Antibody Fv substitutions against a betaproteobacterial heavy-metal-associated domain

An arginine stood out on a helix otherwise rich in small residues in the target, a heavy-metal-associated domain-containing protein from Betaproteobacteria. The binder was an antibody Fv of 238 residues. All structures and outcomes here were computed, with each model judged at its interface, and none was measured.

Target sequence: MEHRINIQGMSCGGCTAAVERTIVAVQGVEKVAVSLADQAAQVVFDPAVTTLATIEAAIEAAGYDVVR

Starting Fv: VH: EVQLVESGPALVKPTQTLTLTCSFSGFSLDTGEDDVSWIRQPPGKALEWLALIGPDDSDDYITYSSSLKTRLTISKDTSKSQVVLTMTNMDPVDTATYYCARTPLGYYLSYLAFDLWGRGTLVTVSS VL: QPVLTQPPSASGTPGQRVTISCSGSSSNIGIFYVSWYQQVPGTAPKLLIYGNNNRPSGVPDRFSGSKSATSASLAISGLQSEDEADYYCAAPDLSLGFGYVFGGGTKLTVL

Numbering runs sequentially along each chain. Binder residues carry VH or VL, and residues without a chain label belong to the target. At the start, VH met the arginine, R21, and its helix, while CDR-L1 lay along A25, V26 and Q27, and CDR-L3 reached A58 and A61 on another helix. Each mutant was made from and compared with the reference, the best design up to that point.

The first mutant was VL Y33→D/L94→M. In CDR-L1, the tyrosine had lain against A25, V26 and Q27 and hydrogen-bonded to the backbone of A25 and G28, while the CDR-L3 leucine had covered A58 and A61. Predicted affinity decreased sharply, and no reliable binding pose emerged. A carboxylate would be poorly suited to nonpolar side chains and backbone carbonyls, though the methionine may have contributed.

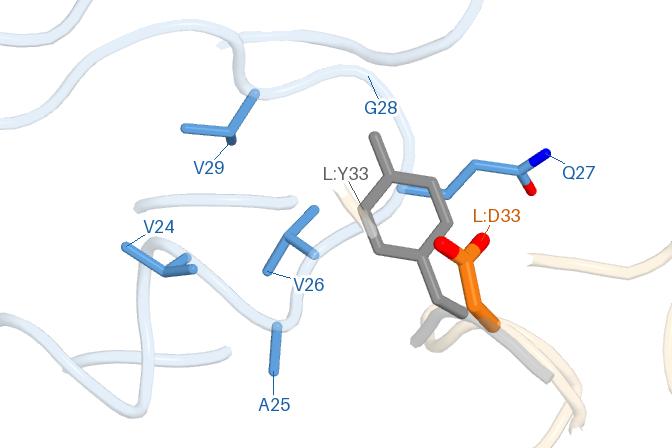
VL Y33→D beside target residues V24 to V29, with the old side chain gray, the new one orange and the target's residues blue. These views use one predicted model apiece and draw its polar contacts as dashes; the discussion ignores those that don't recur across predictions.

Next came VH P55→E/D57→Y/Y111→M with VL Y33→S. Besides the tyrosine's contacts, these positions had supplied a backbone hydrogen bond from VH P55 to R21 and light touches from VH D57 and VH Y111. The mutant ranked worse. The serine only grazed A25 and Q27, the hydrogen bond to R21 disappeared, and VL contacts with T54 and A58 were lost. Removing the aromatic ring plausibly loosened the VL side, but its effect was not isolated.

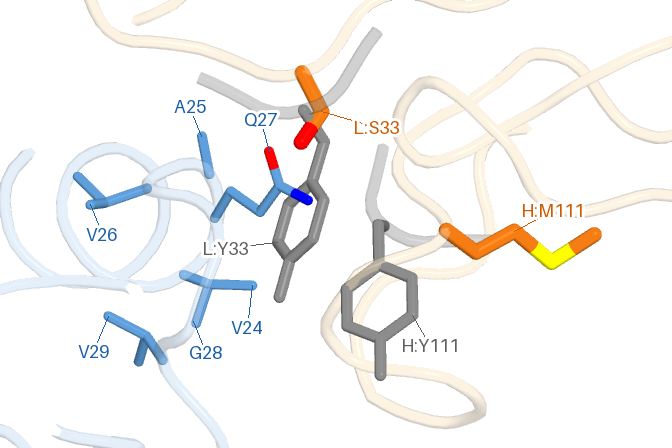
VL Y33→S and VH Y111→M, with target residues V24 to V29.

VL F32→M replaced a CDR-L1 ring that had rested on A25 and V26. Predicted affinity stayed about level, and the reference was kept. Methionine covered the same residues, suggesting that a flexible nonpolar chain could stand in for the ring.

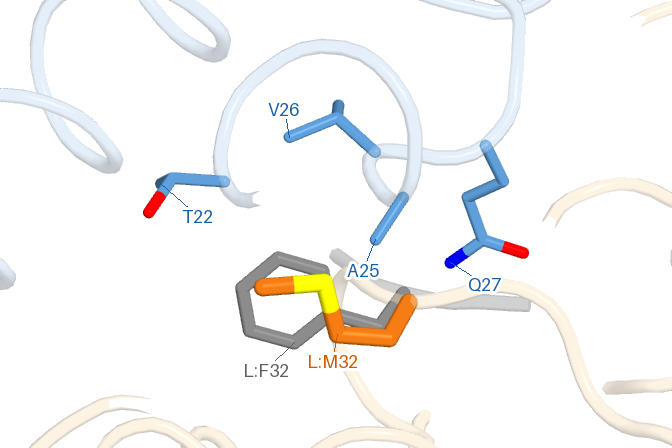
VL F32→M with T22, A25, V26 and Q27 of the target.

In CDR-H2, VH P55→W changed the proline whose backbone had bonded to R21. This mutant ranked much the same as the reference and was not retained. Tryptophan lost the bond and merely brushed A17 and R21, so the bond was probably dispensable.

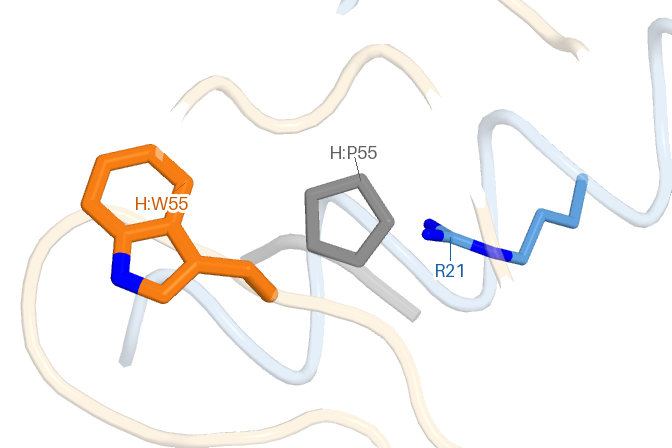
VH P55→W near the target's R21.

VL P92→L altered a CDR-L3 residue that had only just reached A25. The modelled interface improved, and this became the reference. Leucine made hardly more contact, but nearby VL L94 now reached A57, while the backbone bonds from VH P55 to R21 and VL G30 to Q27 lapsed. The contacts did not clearly explain the gain; removing proline's constraint may have let the loop settle differently.

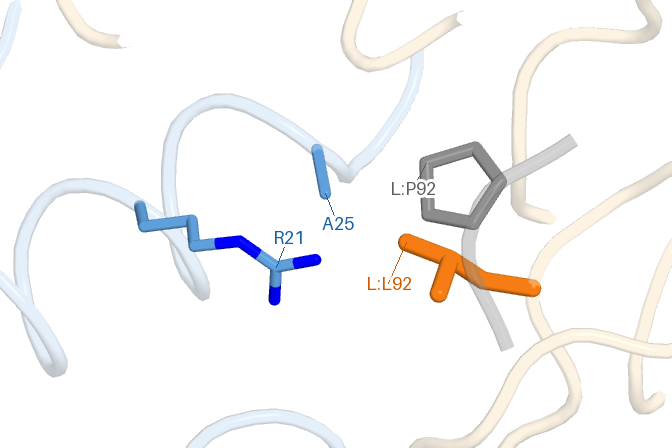
VL P92→L with target residues R21 and A25.

At the same position, VL L92→F exchanged the leucine grazing A25 for an aromatic residue. The mutant was predicted to bind more weakly. Phenylalanine sat more fully against A25 and some CDR-L1 contacts returned, but VL L94 lost A57. Perhaps the ring was too bulky for that arrangement of CDR-L3. Leucine stayed.

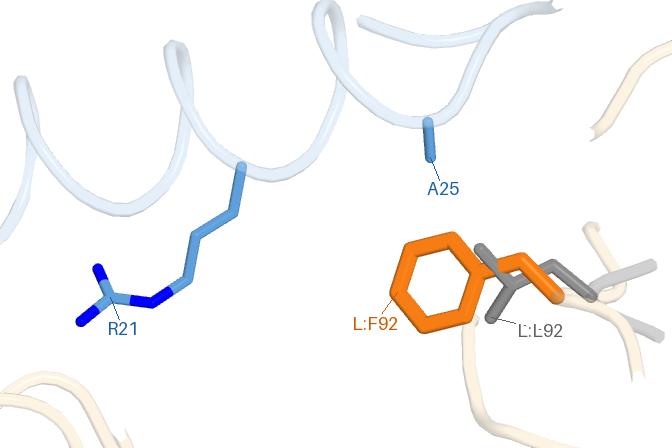
VL L92→F with target residues R21 and A25.

VL F98→G removed a CDR-L3 side chain that had lain across T22, A61 and A62. The modelled interface deteriorated severely. Glycine made no lasting contact with the target. It probably left the shallow surface between the helices uncovered, and it may also have made the loop more flexible.

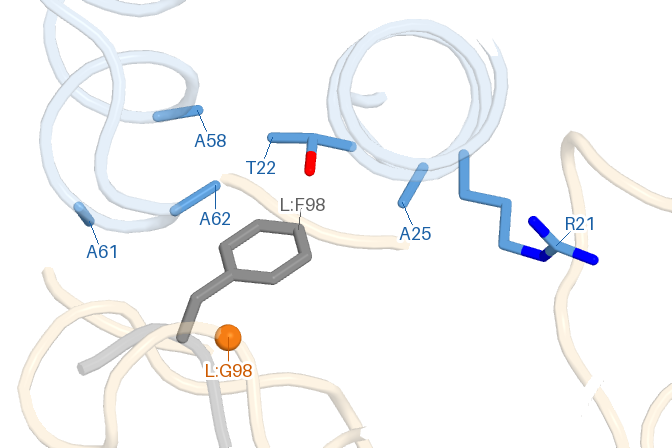
VL F98→G with the target's R21, T22, A25, A58, A61 and A62.

The next mutant combined VH D35→E/Y108→F with VL I31→H/Y100→R. VH D35 had formed a salt bridge with R21, and VH Y108 had skimmed E30 and K31. VL I31 had touched V26 and T54 and bonded backbone to backbone with Q27, whereas VL Y100 had no regular contact. The combination ranked far worse. Glutamate kept the salt bridge, but histidine lost V26, phenylalanine made no stable contact, and the new arginine placed a positive charge near R21. Repulsion and poorer nonpolar packing were both plausible causes.

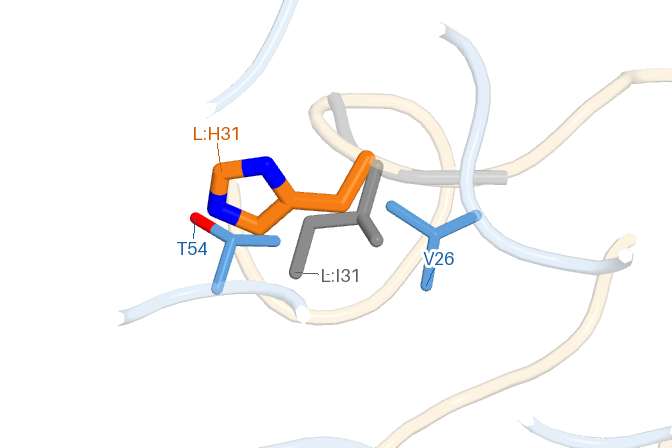
VL I31→H beside V26 and T54 of the target.

VH Y61→F was then joined with VL F32→L/Y33→W/L94→Y. VH Y61 had covered A18 and R21, the CDR-L1 pair had spanned A25 to Q27, and VL L94 had met A57, A58 and A61. Predicted affinity decreased. The pose shifted, with tryptophan spreading from V24 to G28 and the new tyrosine bonding to the backbone of T22. Meanwhile VL position 94 gave up A57 and A61, VL I31 lost V26, and VL F98 lost T22. The larger side chains may have won their contacts at the expense of the overall fit.

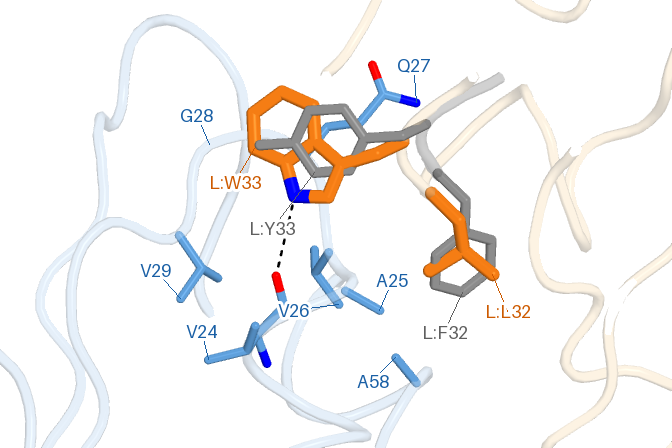
VL Y33→W and VL F32→L, with target residues V24 to V29 and A58.

VL I31→L/Y33→T changed the isoleucine that met V26, Q27 and T54 and the tyrosine lying on A25 and Q27. The pair was predicted to diminish binding greatly, and the complex could not be modelled with confidence. As with aspartate and serine, a small polar residue at VL position 33 accompanied a loss, although it was never the only substitution.

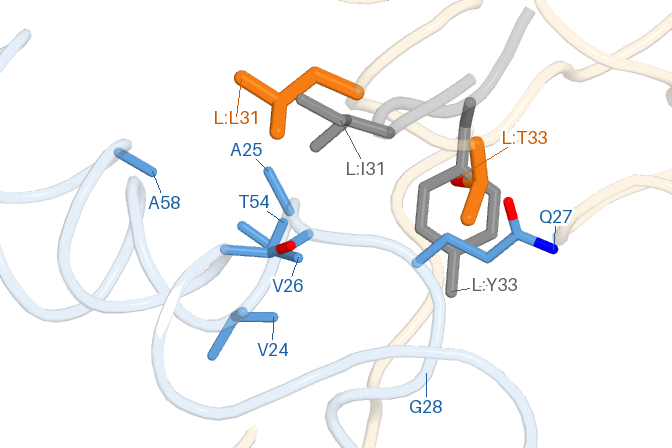
VL I31→L and VL Y33→T, with the target's V24 to G28, T54 and A58.

VL I29→L/I31→V paired a different replacement of that isoleucine with a change at a CDR-L1 position that had no consistent target contact. Predicted affinity increased, and both substitutions were carried forward. Valine preserved the contacts with V26 and T54 and the backbone bond to Q27, while leucine just reached Q27. VL Y33 regained its bond to G28, and VH Y107 met V24. A compact branched residue may have seated the loop better, but neither change was tested alone.

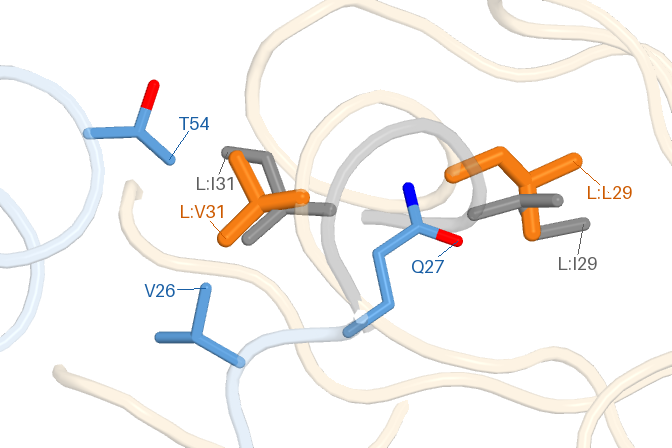
VL I31→V and VL I29→L, with V26, Q27 and T54 of the target.

The following mutant carried VH E33→D/D35→E/D60→R and VL F98→V. VH E33 and VH D60 had not engaged the target, VH D35 had paired with R21, and VL F98 had by now rested mainly on T22. It was predicted to bind more tightly and became the reference. The new arginine extended CDR-H2 to C15 and Y64 and hydrogen-bonded to the backbone of G63. The longer glutamate lay against R21 while keeping the salt bridge. Valine covered A61 and A62, and its backbone bonded to R21, while VH D33 remained out of contact. Wider coverage and a closer fit around R21 probably helped, though the shares could not be separated.

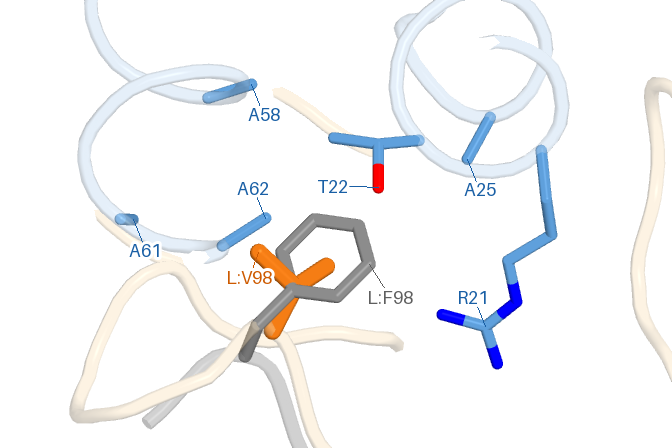
VL F98→V with the target's R21, T22, A25, A58, A61 and A62.

VH R60→S came with VL V31→D/L94→V/G97→R. The arginine had reached C15, G63 and Y64, and the valine V26, Q27 and T54. The leucine had covered A58 and A61, and the glycine had skirted A61 and A62. The modelled interface deteriorated. Serine no longer engaged the target and aspartate lost V26, whereas VL V94 kept the leucine's contacts and VL R97 remained peripheral. The lost contacts were the likeliest cause.

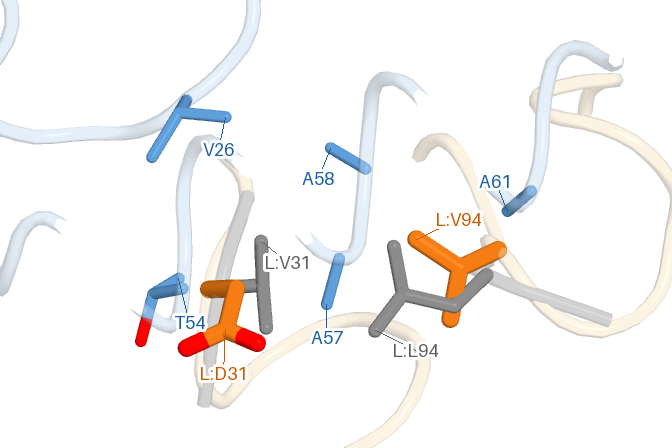
VL V31→D and VL L94→V, with target residues V26, T54, A57, A58 and A61.

VH E35→W/L112→V with VL F32→W/L94→I changed both chains at once. The glutamate had paired with R21, VH L112 had lain on R21 and A25, VL F32 on A25 and V26, and VL L94 on A58 and A61. Predicted affinity fell steeply, with no trustworthy pose to inspect. Tryptophan could not replace the acid's charge, and the added bulk may also have crowded the interface.

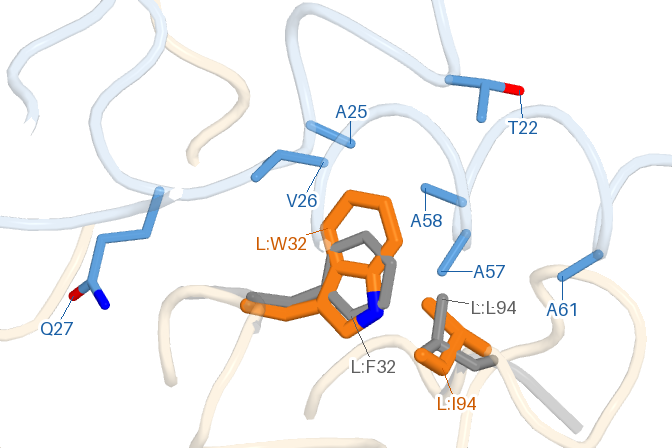
VL F32→W and VL L94→I, laid onto the reference pose, with the target's T22, A25 to Q27, A57, A58 and A61.

In CDR-H3, VH L105→Y replaced a leucine in marginal contact with R21. Predicted binding was essentially unchanged, and the reference stood. Tyrosine brushed A17, E20 and R21 without engaging them firmly, as might be expected at the rim of an interface.

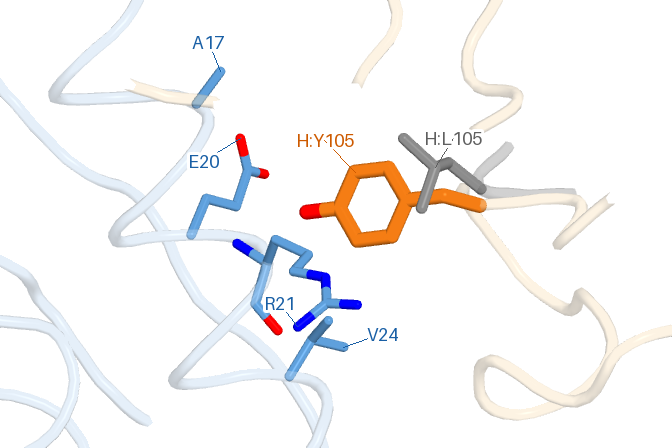
VH L105→Y near A17, E20, R21 and V24 of the target.

VH E35→F changed only the CDR-H1 acid that had lain against R21 and formed the salt bridge. This substitution was predicted to diminish binding drastically. Phenylalanine found no stable contact, and VH L112 lost A25. Together with the tryptophan mutant, this pointed to a need for negative charge opposite R21.

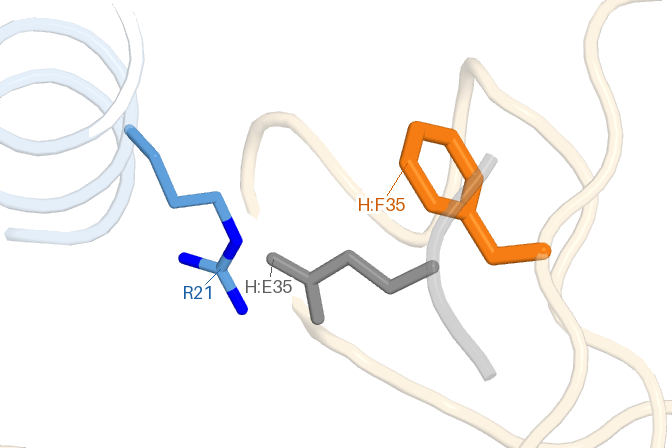
VH E35→F beside the target's R21.

VH L112→M and VL N52→Y altered the CDR-H3 leucine on R21 and A25 and a CDR-L2 asparagine hydrogen-bonded to Q27. The mutant ranked about level and was set aside. Methionine kept the leucine's contacts, while tyrosine made none that persisted. The bond to Q27 apparently mattered little, unless the methionine offset its loss.

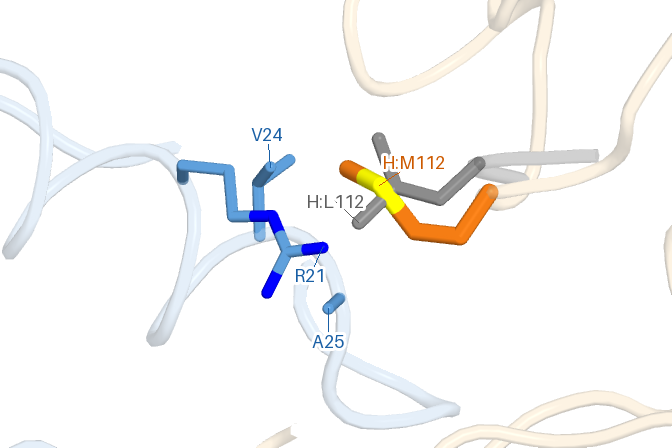
VH L112→M with target residues R21, V24 and A25.

VH Y61→W enlarged the CDR-H2 ring lying over A17, A18 and R21. The modelled interface neither improved nor deteriorated appreciably, so tyrosine stayed. Tryptophan covered the same residues, suggesting that the tyrosine ring was already large enough.

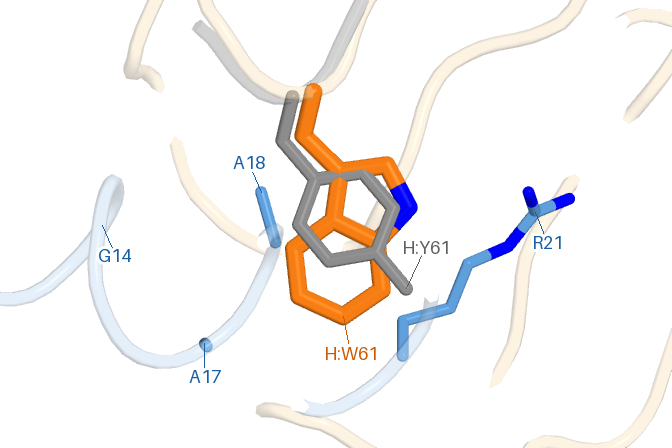
VH Y61→W with the target's G14, A17, A18 and R21.

The best design overall carried VH E33→D/D35→E/D60→R and VL I29→L/I31→V/P92→L/F98→V. It ranked far better than the starting Fv, and its interface was predicted with confidence.

Final Fv: VH: EVQLVESGPALVKPTQTLTLTCSFSGFSLDTGDDEVSWIRQPPGKALEWLALIGPDDSDRYITYSSSLKTRLTISKDTSKSQVVLTMTNMDPVDTATYYCARTPLGYYLSYLAFDLWGRGTLVTVSS VL: QPVLTQPPSASGTPGQRVTISCSGSSSNLGVFYVSWYQQVPGTAPKLLIYGNNNRPSGVPDRFSGSKSATSASLAISGLQSEDEADYYCAALDLSLGVGYVFGGGTKLTVL

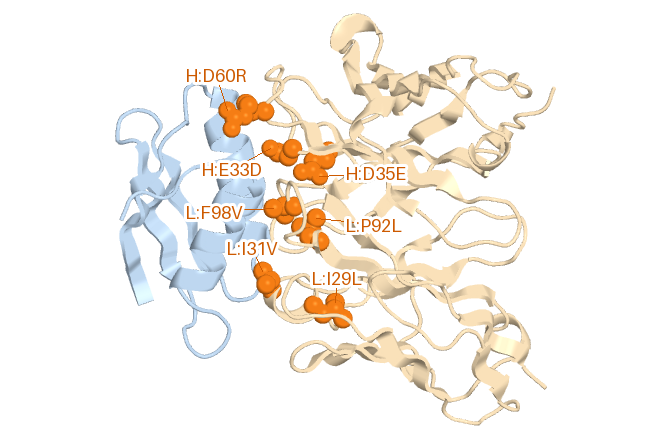
The whole final complex, with the target pale blue, the binder pale orange and the side chains that differ from the start as orange spheres.

Around R21, the predictions favored an acid at VH position 35, with glutamate in the best design, flanked by an aromatic ring at VH 61 and leucine or methionine at VH 112. They also favored the set that included VH R60, whose long side chain reached C15, G63 and Y64.

Along A25 to Q27, the preferred CDR-L1 had valine at VL 31, bonded through its backbone to Q27, phenylalanine or methionine at VL 32, and tyrosine at VL 33. In CDR-L3, the predictions favored moderate nonpolar side chains: leucine at VL 92, leucine at VL 94 over A58 and A61, and valine at VL 98 over A61 and A62.

The clearest things to avoid, each predicted from a single substitution, were an aromatic in place of the acid at VH 35, glycine at VL 98 and phenylalanine at VL 92. Combined mutants also argued against a positive charge near R21, polar residues at VL 31 and small polar residues at VL 33. Overall, the predictions favored a binder that paired the arginine with an acid and covered the alanine-rich surface around it with closely fitting nonpolar side chains.